User: I have a starting antibody Fv design against ribonuclease VapC from Hyphomicrobiales.

Target: MIGVDTNVLVRLFVDDDHRQHKLAVRFFDERSADDAVFISVVTVVEFFWVMKRTYKRKPAAILDLLTGMLESEDAIFEKADEIRQVIALARQTGADLADLLIARSGQMAGCRTSVTFDQPAAKLASGMELLK

Starting design: VH: QVQLVQSGSELKKPGASVKVSCKASGYIIRIYYINWVRQAPGQGLEWMGWINTGTGKPTYAQGFTGRFVFSLDTSVSTAYLQISSLKAEDTAVYYCARALLDLRPDNRFLNTIDVWGQGTTVTVSS VL: DIQMTQSPSTLSASVGDRVTITCRASQSISNYLAWYQQKPGKAPKLLIYKASSLESGVPSRFSGSGSGTEFTLTISSLQPDDFATYYCQQNYDKPLTFGQGTKLEIK

The two are predicted to dock like this:
């Protein structure tokens, strides 16, 4: 089992550096259920942020990429069931994936709420409140 | 070595059904599309659509939304094309093909085919 | 739908010749174009993607150029192994569409 960082995952799905894109494709082609990639929750959050903010990709397309990887036997996600539920919620509500993961993590730790200055997050992400 | 190996040629009568298999070997990761491409005798290549191997969701070109069904069995790393109510005009070579995945700045997926199956000839005659 | 028109439909040439095949799109497709080679009885093989990028293992005598609506595939010095049918394909928008093909024959 081999862990991957955000940059390897970005290069798999973005061919703006062709050499690195081909290396990432080859690396993933060489994986199997017995030698899977590991993707941490931290990598999921960072990947979503980088794709959305740096590469200006739309949330729906990024969620489609993550969904495809979650269904793969070659990829093992930290807290995969939680991430699947949060992706479904992001599609239903339009809330940001990272906001939903923050709120879910707080809920699982016993928090009664999570606070934010971000009005869209407070409006759309169940479990978040605007700090006034 | 990444390969797509298709099932053998089929000779069918009009009205029958056929199921073409496309077995992936050398990779099993479900982040690629499998395209289906038709080539009638003496004709060019025609894109039929694709299936997202991660989600199992098919997409069909407009001439292929009825009698043509794409499916996936991940337990054997195999994609399928099923054609029902076969017509003589369905006589063709059918290819499966893996697409390279690239999320473009316009939020569309660039679907560049990098690996082709060997093709399956389906002949429909009375 | 985006139509792809190749020219010529048939090209006769000799070993050593420089040949050029043209592909025109009915609307701009930026550089989202691939070139394939197909020999009789065989599956197509990817040569060029993103209009000008050479696929791994493809001989350097093949090159692609163009953007927008006009694209060319060039073989700088034709070899016996290059006699085949060549297809362009746009992958800018669904449905993905192929050109009609160019059959390259030995003269």
């Amino acid at each position: 089992m081999i862990g991957v960082d955000t940059n390897v995952l970005v290069r798999l799905f973005v061919d703006d550096d062709h050499r690195q894109h081909k290396l990432a494709v080859r690396f993933f082609d060489e994986r199997s259920a017995d030698d899977a990639v590991f993707i941490s929750v931290v990598t999921v959050v960072e990947f979503f942020w980088v794709m959305k903010r740096t590469y200006k990709r739309k949330p729906a397309a990024i969620l489609d990429l993550l969904t495809g990887m979650l269904e793969s036997e070659d990829a093992i996600f930290e807290k995969a069931d939680e991430i699947r539920q949060v992706i479904a919620l992001a599609r239903q509500t339009g809330a940001d994936l990272a906001d939903l993961l923050i709120a879910r993590s707080g809920q699982m730790a016993g928090c009664r709420t999570s606070v934010t200055f971000d009005q869209p997050a407070a409006k759309l992400a169940s479990g978040m409140e605007l700090l006034k | 070595q990444v390969q797509l190996v298709q099932s053998g040629s089929e000779l069918k009568k009009p009205g029958a059904s056929v199921k073409v298999s496309c077995k992936a070997s050398g990779y099993i990761i479900r982040i690629y599309y499998i395209n289906w491409v038709r080539q009638a005798p003496g004709q060019g290549l025609e894109w039929m659509g694709w299936i997202n191997t991660g989600t199992g969701k098919p997409t069909y070109a407009q001439g292929f939304t009825g009698r043509f069904v794409f499916s996936l069995d991940t337990s054997v790393s195999t994609a399928y094309l099923q054609i029902s109510s076969l017509k003589a005009e369905d006589t063709a070579v059918y290819y499966c093909a893996r697409a390279l995945l690239d999320l473009r700045p316009d939020n569309r997926f660039l679907n560049t085919i990098d690996v082709w199956g060997q093709g399956t000839t389906v002949t429909v005659s009375s | 739908d985006i139509q792809m028109t190749q020219s010529p439909s048939t090209l006769s040439a000799s070993v050593g010749d420089r040949v050029t095949i043209t592909c025109r799109a009915s609307q701009s497709i930026s550089n989202y174009l691939a070139w394939y080679q197909q020999k009789p009885g065989k599956a197509p093989k990817l040569l060029i993607y993103k209009a000008s990028s050479l696929e791994s293992g493809v001989p350097s005598r093949f090159s692609g150029s163009g953007s927008g609506t006009e694209f060319t595939l060039t073989i700088s010095s034709l070899q016996p192994d290059d006699f085949a049918t060549y297809y362009c394909q746009q992958n800018y928008d669904k449905p993905l569409t192929f050109g009609q093909g160019t059959k390259l024959e030995i003269k």

How does it sit on the target?

Advisor: Mostly through its heavy chain (HC), with support from the light chain (LC). Numbering is sequential along each chain, and residues without a chain label are the target's. In CDR-H3, HC L101, HC L103 and HC F109 cover a hydrophobic patch around F13 and L65, while HC R98 forms a salt bridge with D29. CDR-H1 lies along M69 to D74, and the LC meets D15, H18 and K22. All structures and outcomes here are computed predictions, not measurements.

User: Would HC I28T with HC L100I make the binder better?

Advisor: Probably not; predicted binding looks unchanged. HC I28 rests against D74, whereas threonine hydrogen-bonds to it and touches S72. At HC 100, either hydrophobic isomer reaches V25. The starting design remains the baseline.

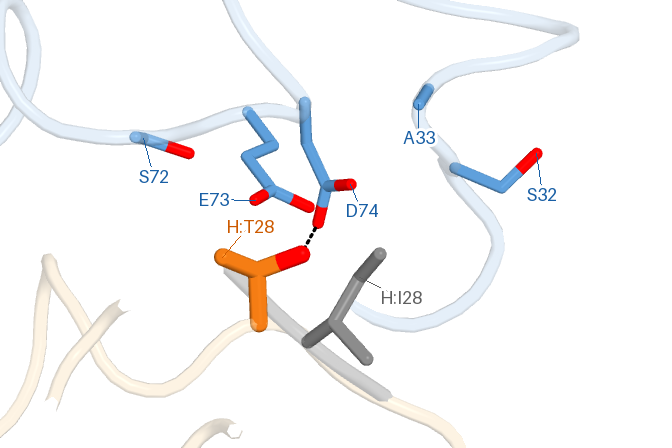
HC I28T near S32, A33, S72, E73 and D74, with the old side chain gray, the new one orange and target residues blue. These views use one predicted model apiece and draw its polar contacts as dashes; the text follows the consensus of the predictions, so the two can differ.

User: True or false: compared with the baseline, LC L96F changes predicted binding very little.

Advisor: False; modelled binding deteriorates. LC L96, in CDR-L3, has no stable contact with the target, and the mutant cannot be placed reliably, so contacts do not explain the loss. A larger ring might disturb packing between the antibody chains.

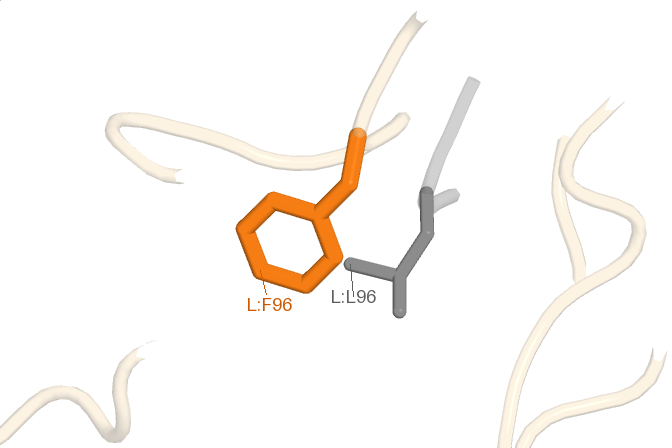
LC L96F, with no target residue close enough to draw.

User: Is HC G54S predicted to make this a weaker binder?

Advisor: No, computed binding is about the same. This CDR-H2 glycine only grazes G68 and E71, and serine similarly skims D64, T67 and G68. The position seems too peripheral for a small hydroxyl to matter.

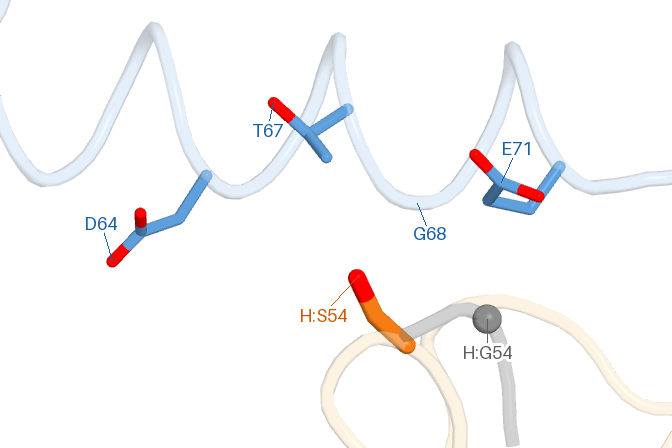
HC G54S with target D64, T67, G68 and E71.

User: Is HC D102K worth synthesizing if my goal is tighter predicted binding?

Advisor: No, it is predicted to bind worse. HC D102, in CDR-H3, sits against the like-charged D15, so lysine might seem a natural partner. But the aspartate also hydrogen-bonds to the D15 backbone, and the mutant has no dependable binding orientation. That bond may outweigh the repulsion.

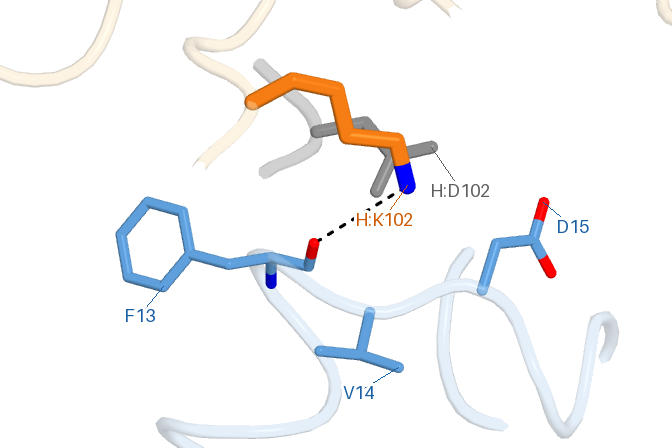
HC D102K with target F13, V14 and D15.

User: For my report, what is the expected effect of HC L101F with HC L103I?

Advisor: They are expected to diminish binding greatly. HC L101 leans on F13, while HC L103 contacts R57, A61 and L65 and uses its backbone to hydrogen-bond with F13 and R57. The mutant's placement is uncertain. Extra bulk or branching near the backbone could distort the loop, but neither substitution can be blamed alone.

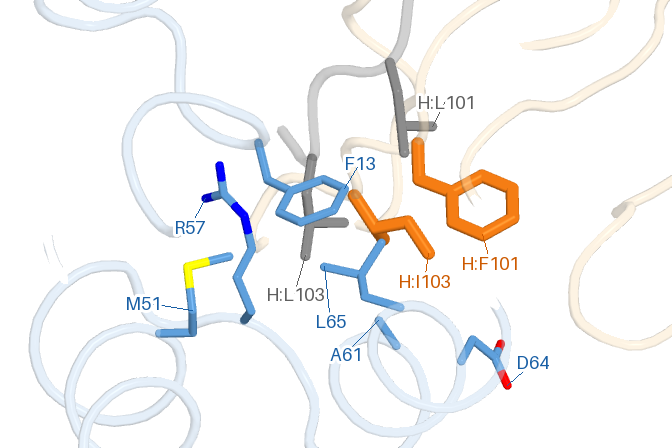
HC L103I and HC L101F with target F13, M51, R57, A61, D64 and L65.

User: Would HC R30K improve the binder?

Advisor: Probably not; it looks unchanged in the prediction. The CDR-H1 arginine lies against E71, S72 and E73. Lysine keeps S72 and forms a salt bridge with D74, suggesting that either positive side chain suits this acidic stretch.

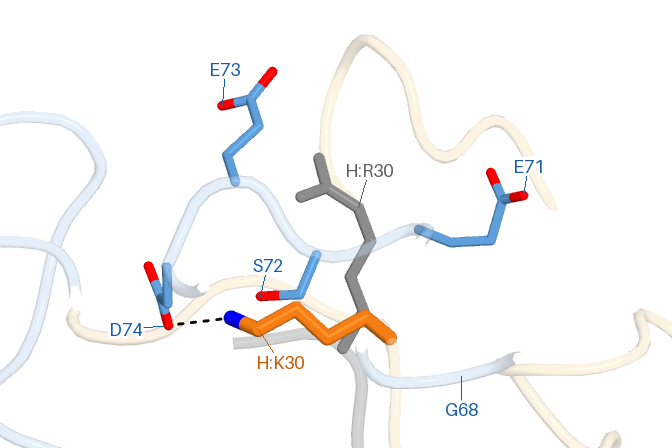
HC R30K with target G68, E71, S72, E73 and D74.

User: True or false: HC Y32V with HC L103Y changes computed binding very little.

Advisor: False; predicted binding deteriorates sharply, and no reliable complex emerges. Valine cannot supply the hydrogen bond from HC Y32 in CDR-H1 to D29, and tyrosine may be too large for the space HC L103 fills beside A61 and L65. Either or both could be responsible.

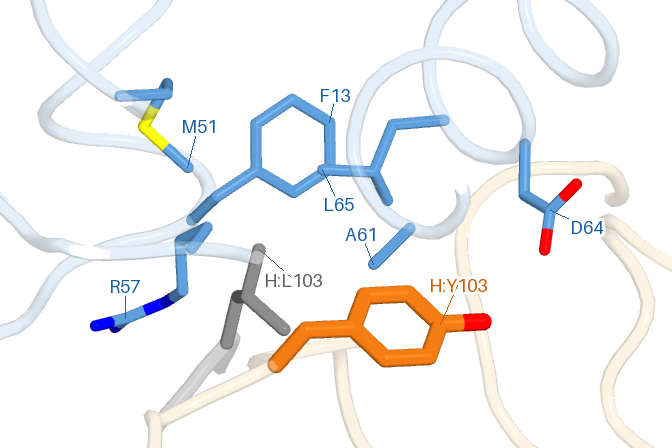
HC L103Y with target F13, M51, R57, A61, D64 and L65.

User: Is HC I28T alone expected to weaken binding?

Advisor: No, modelled binding is essentially unchanged. Threonine stays against D74 and adds a hydrogen bond to it, but nearby HC I31 loses contact with M69. The gain and loss may cancel.

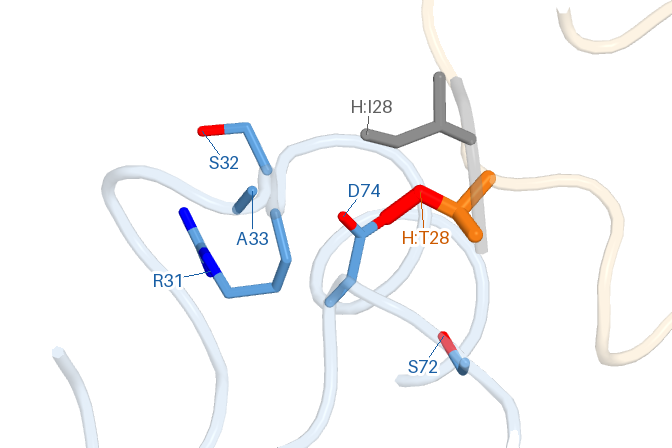
HC I28T with target R31, S32, A33, S72 and D74.

User: Is LC E55I worth making if I want higher predicted affinity?

Advisor: No, it is predicted to bind worse. LC E55, in CDR-L2, forms a salt bridge with K22 that uncharged isoleucine cannot make. That is a plausible cause, although the mutant's own contacts are too uncertain to read.

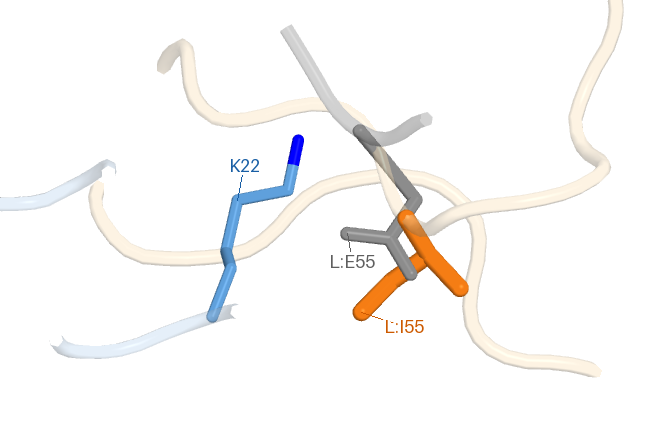
LC E55I with target K22.

User: Briefly, what is the expected effect of HC F109I?

Advisor: It is expected to enhance binding greatly. Both side chains touch L65, but with isoleucine, HC L103 also reaches M51 and I62, and HC N111 hydrogen-bonds to D15, while HC Y32 loses its bond to D29. The smaller hydrophobic residue may let CDR-H3 settle more closely. This mutant becomes the baseline.

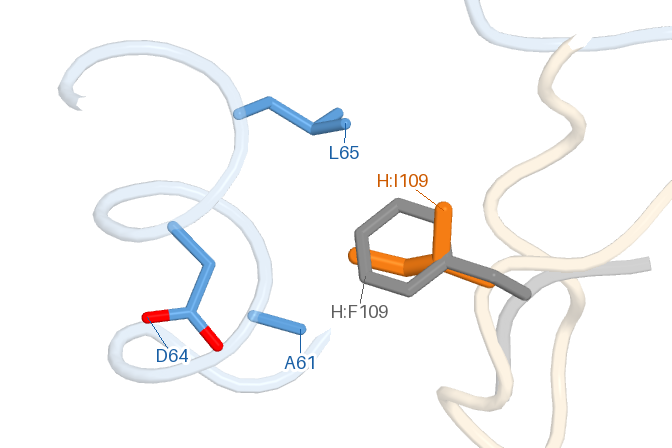
HC F109I with target A61, D64 and L65.

User: Would LC Y49Q make this new baseline better?

Advisor: Probably not; predicted binding is far worse. This framework position touches H18 with either residue. Elsewhere, however, HC L103 loses I62, HC I109 loses L65, and the bond from HC N111 to D15 disappears. The tyrosine ring may help support CDR-H3 in this arrangement.

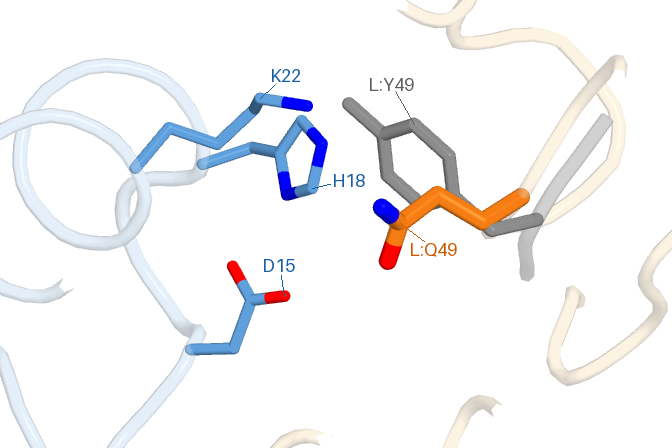
LC Y49Q with target D15, H18 and K22.

User: True or false: HC I28M together with LC Y49Q changes predicted binding very little.

Advisor: False; computed binding improves. Where HC I28 meets only D74, methionine reaches F28, S72, D74 and A75, and LC Q49 still touches H18. The antibody shifts: HC I31 gains F13 and G68, HC L101 leaves F13, and HC L103 gains F13 while giving up A61 and its backbone bond to R57.

Only HC I28M separates this mutant from the previous one, so it earns the credit in this setting, perhaps because its long, flexible side chain reaches more hydrophobic surface. Both substitutions join HC F109I in the baseline.

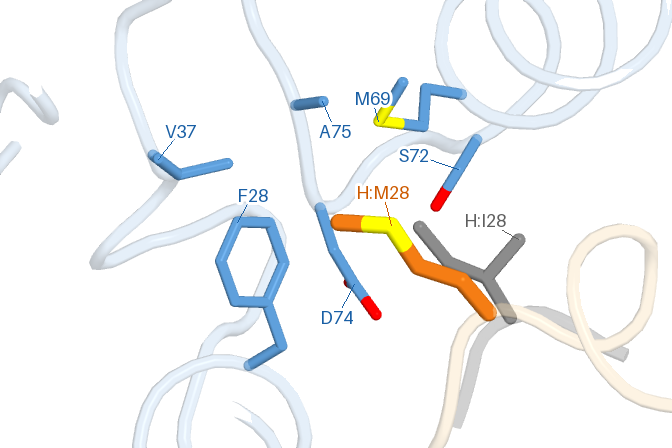
HC I28M, with the old binder laid onto the new pose, beside target F28, V37, M69, S72, D74 and A75.

User: Is HC L100S expected to make it a weaker binder?

Advisor: Yes, much weaker in the prediction. HC L100, in CDR-H3, presses against V25 on a target helix, whereas serine merely brushes H21 and V25. A short polar side chain probably leaves that hydrophobic spot poorly covered.

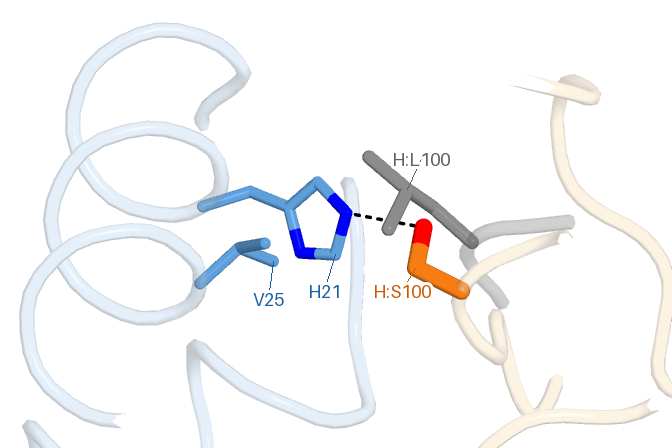
HC L100S with target H21 and V25.

User: Is the mutant with HC I31L and HC P105S worth synthesizing?

Advisor: No, it is expected to bind worse. In CDR-H1, HC L31 keeps F13 and M69 but loses G68. In CDR-H3, proline's contact with Y55 gives way to glancing ones with T54, Y55 and R57. HC R104 also loses a salt bridge to D16, though LC K50 gains contact with D15. Removing proline may loosen the loop, but the two effects cannot be separated.

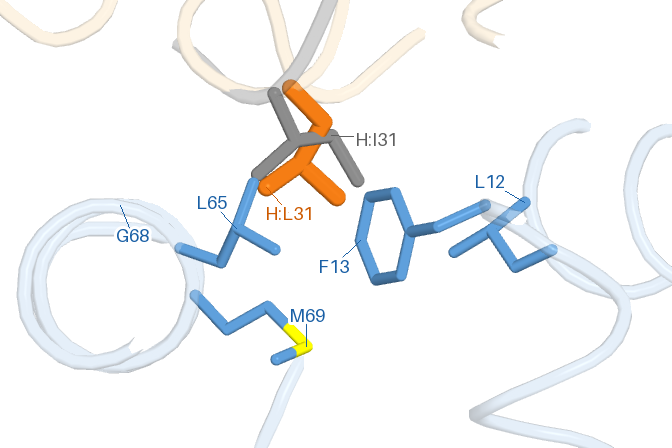
HC I31L with target L12, F13, L65, G68 and M69.

User: What effect should I report for HC L101K?

Advisor: It is expected to have little effect. In this baseline, HC L101 only skims L12, F13, V14 and H21. Lysine instead forms a salt bridge with D64 and lies against L65. HC L100 trades V25 for L12 and F13, and HC L103 regains A61, but HC I31 loses M69 and HC D102 loses its bond to D15. The exchanges appear to balance, and the baseline stays.

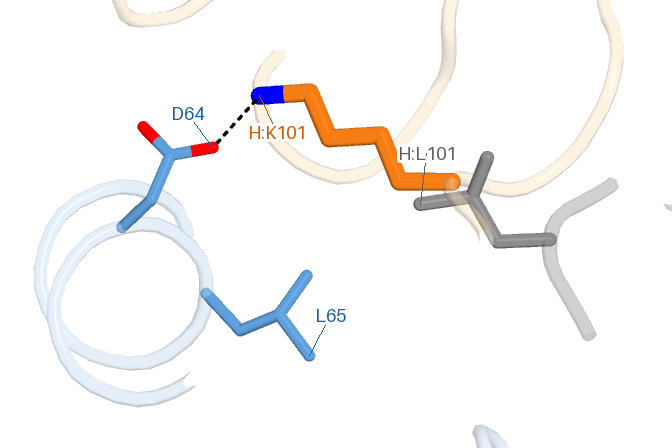
HC L101K, with the old binder laid onto the new pose, beside target D64 and L65.

User: Would HC I31L with HC I109F make the binder better?

Advisor: Probably not; modelled binding is far worse. HC L31 again loses G68. HC I109 now only grazes R57, and phenylalanine finds no consistent contact. HC L103 loses F13 and M51, and HC M28 trades A75 for R31, while CDR-H3 gains contacts with R57 and K58. This fits the earlier preference for isoleucine at HC 109, although HC I31L may contribute.

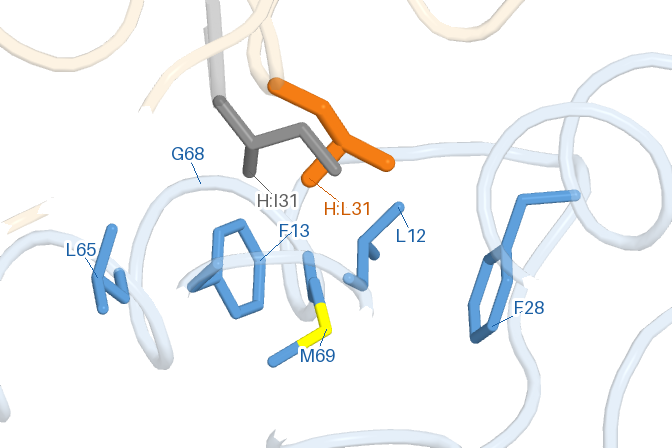
HC I31L with target L12, F13, F28, L65, G68 and M69.

User: Which design is best overall, and what does this target want from a binder?

Advisor: The best carries HC I28M, HC F109I and LC Y49Q. It is predicted to bind far better than the start, with a confidently modelled interface.

Final design: VH: QVQLVQSGSELKKPGASVKVSCKASGYMIRIYYINWVRQAPGQGLEWMGWINTGTGKPTYAQGFTGRFVFSLDTSVSTAYLQISSLKAEDTAVYYCARALLDLRPDNRILNTIDVWGQGTTVTVSS VL: DIQMTQSPSTLSASVGDRVTITCRASQSISNYLAWYQQKPGKAPKLLIQKASSLESGVPSRFSGSGSGTEFTLTISSLQPDDFATYYCQQNYDKPLTFGQGTKLEIK

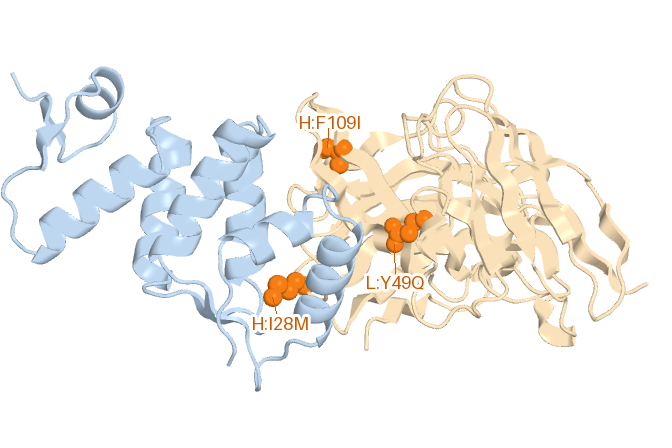
The final complex, with the target pale blue, the binder pale orange and side chains that differ from the start as orange spheres.

The predictions favor flexible or branched hydrophobic side chains at the main contacts: HC M28 against F28 and A75, HC I31 on F13, G68 and M69, and HC L103 on F13, M51 and R57. HC 100 prefers leucine, or possibly isoleucine, against V25. At HC 109, isoleucine is favored over phenylalanine, apparently for its effect on the surrounding loop.

Around that core, they favor complementary charges: HC R30 with E71, HC R98 with D29, HC R104 with D16 and LC K50 with D15. HC D102 is the exception, bonding to the D15 backbone despite the like charge.

They argue against serine at HC 100, lysine at HC 102, isoleucine at LC 55, phenylalanine at LC 96, and LC Y49Q without HC I28M. Changes at HC 31, HC 32, HC 103 and HC 105, as well as HC L101F, also look risky, though that evidence comes only from paired substitutions. An added hydrogen bond or salt bridge does not by itself bring a predicted gain; the improvements here accompany broader hydrophobic packing.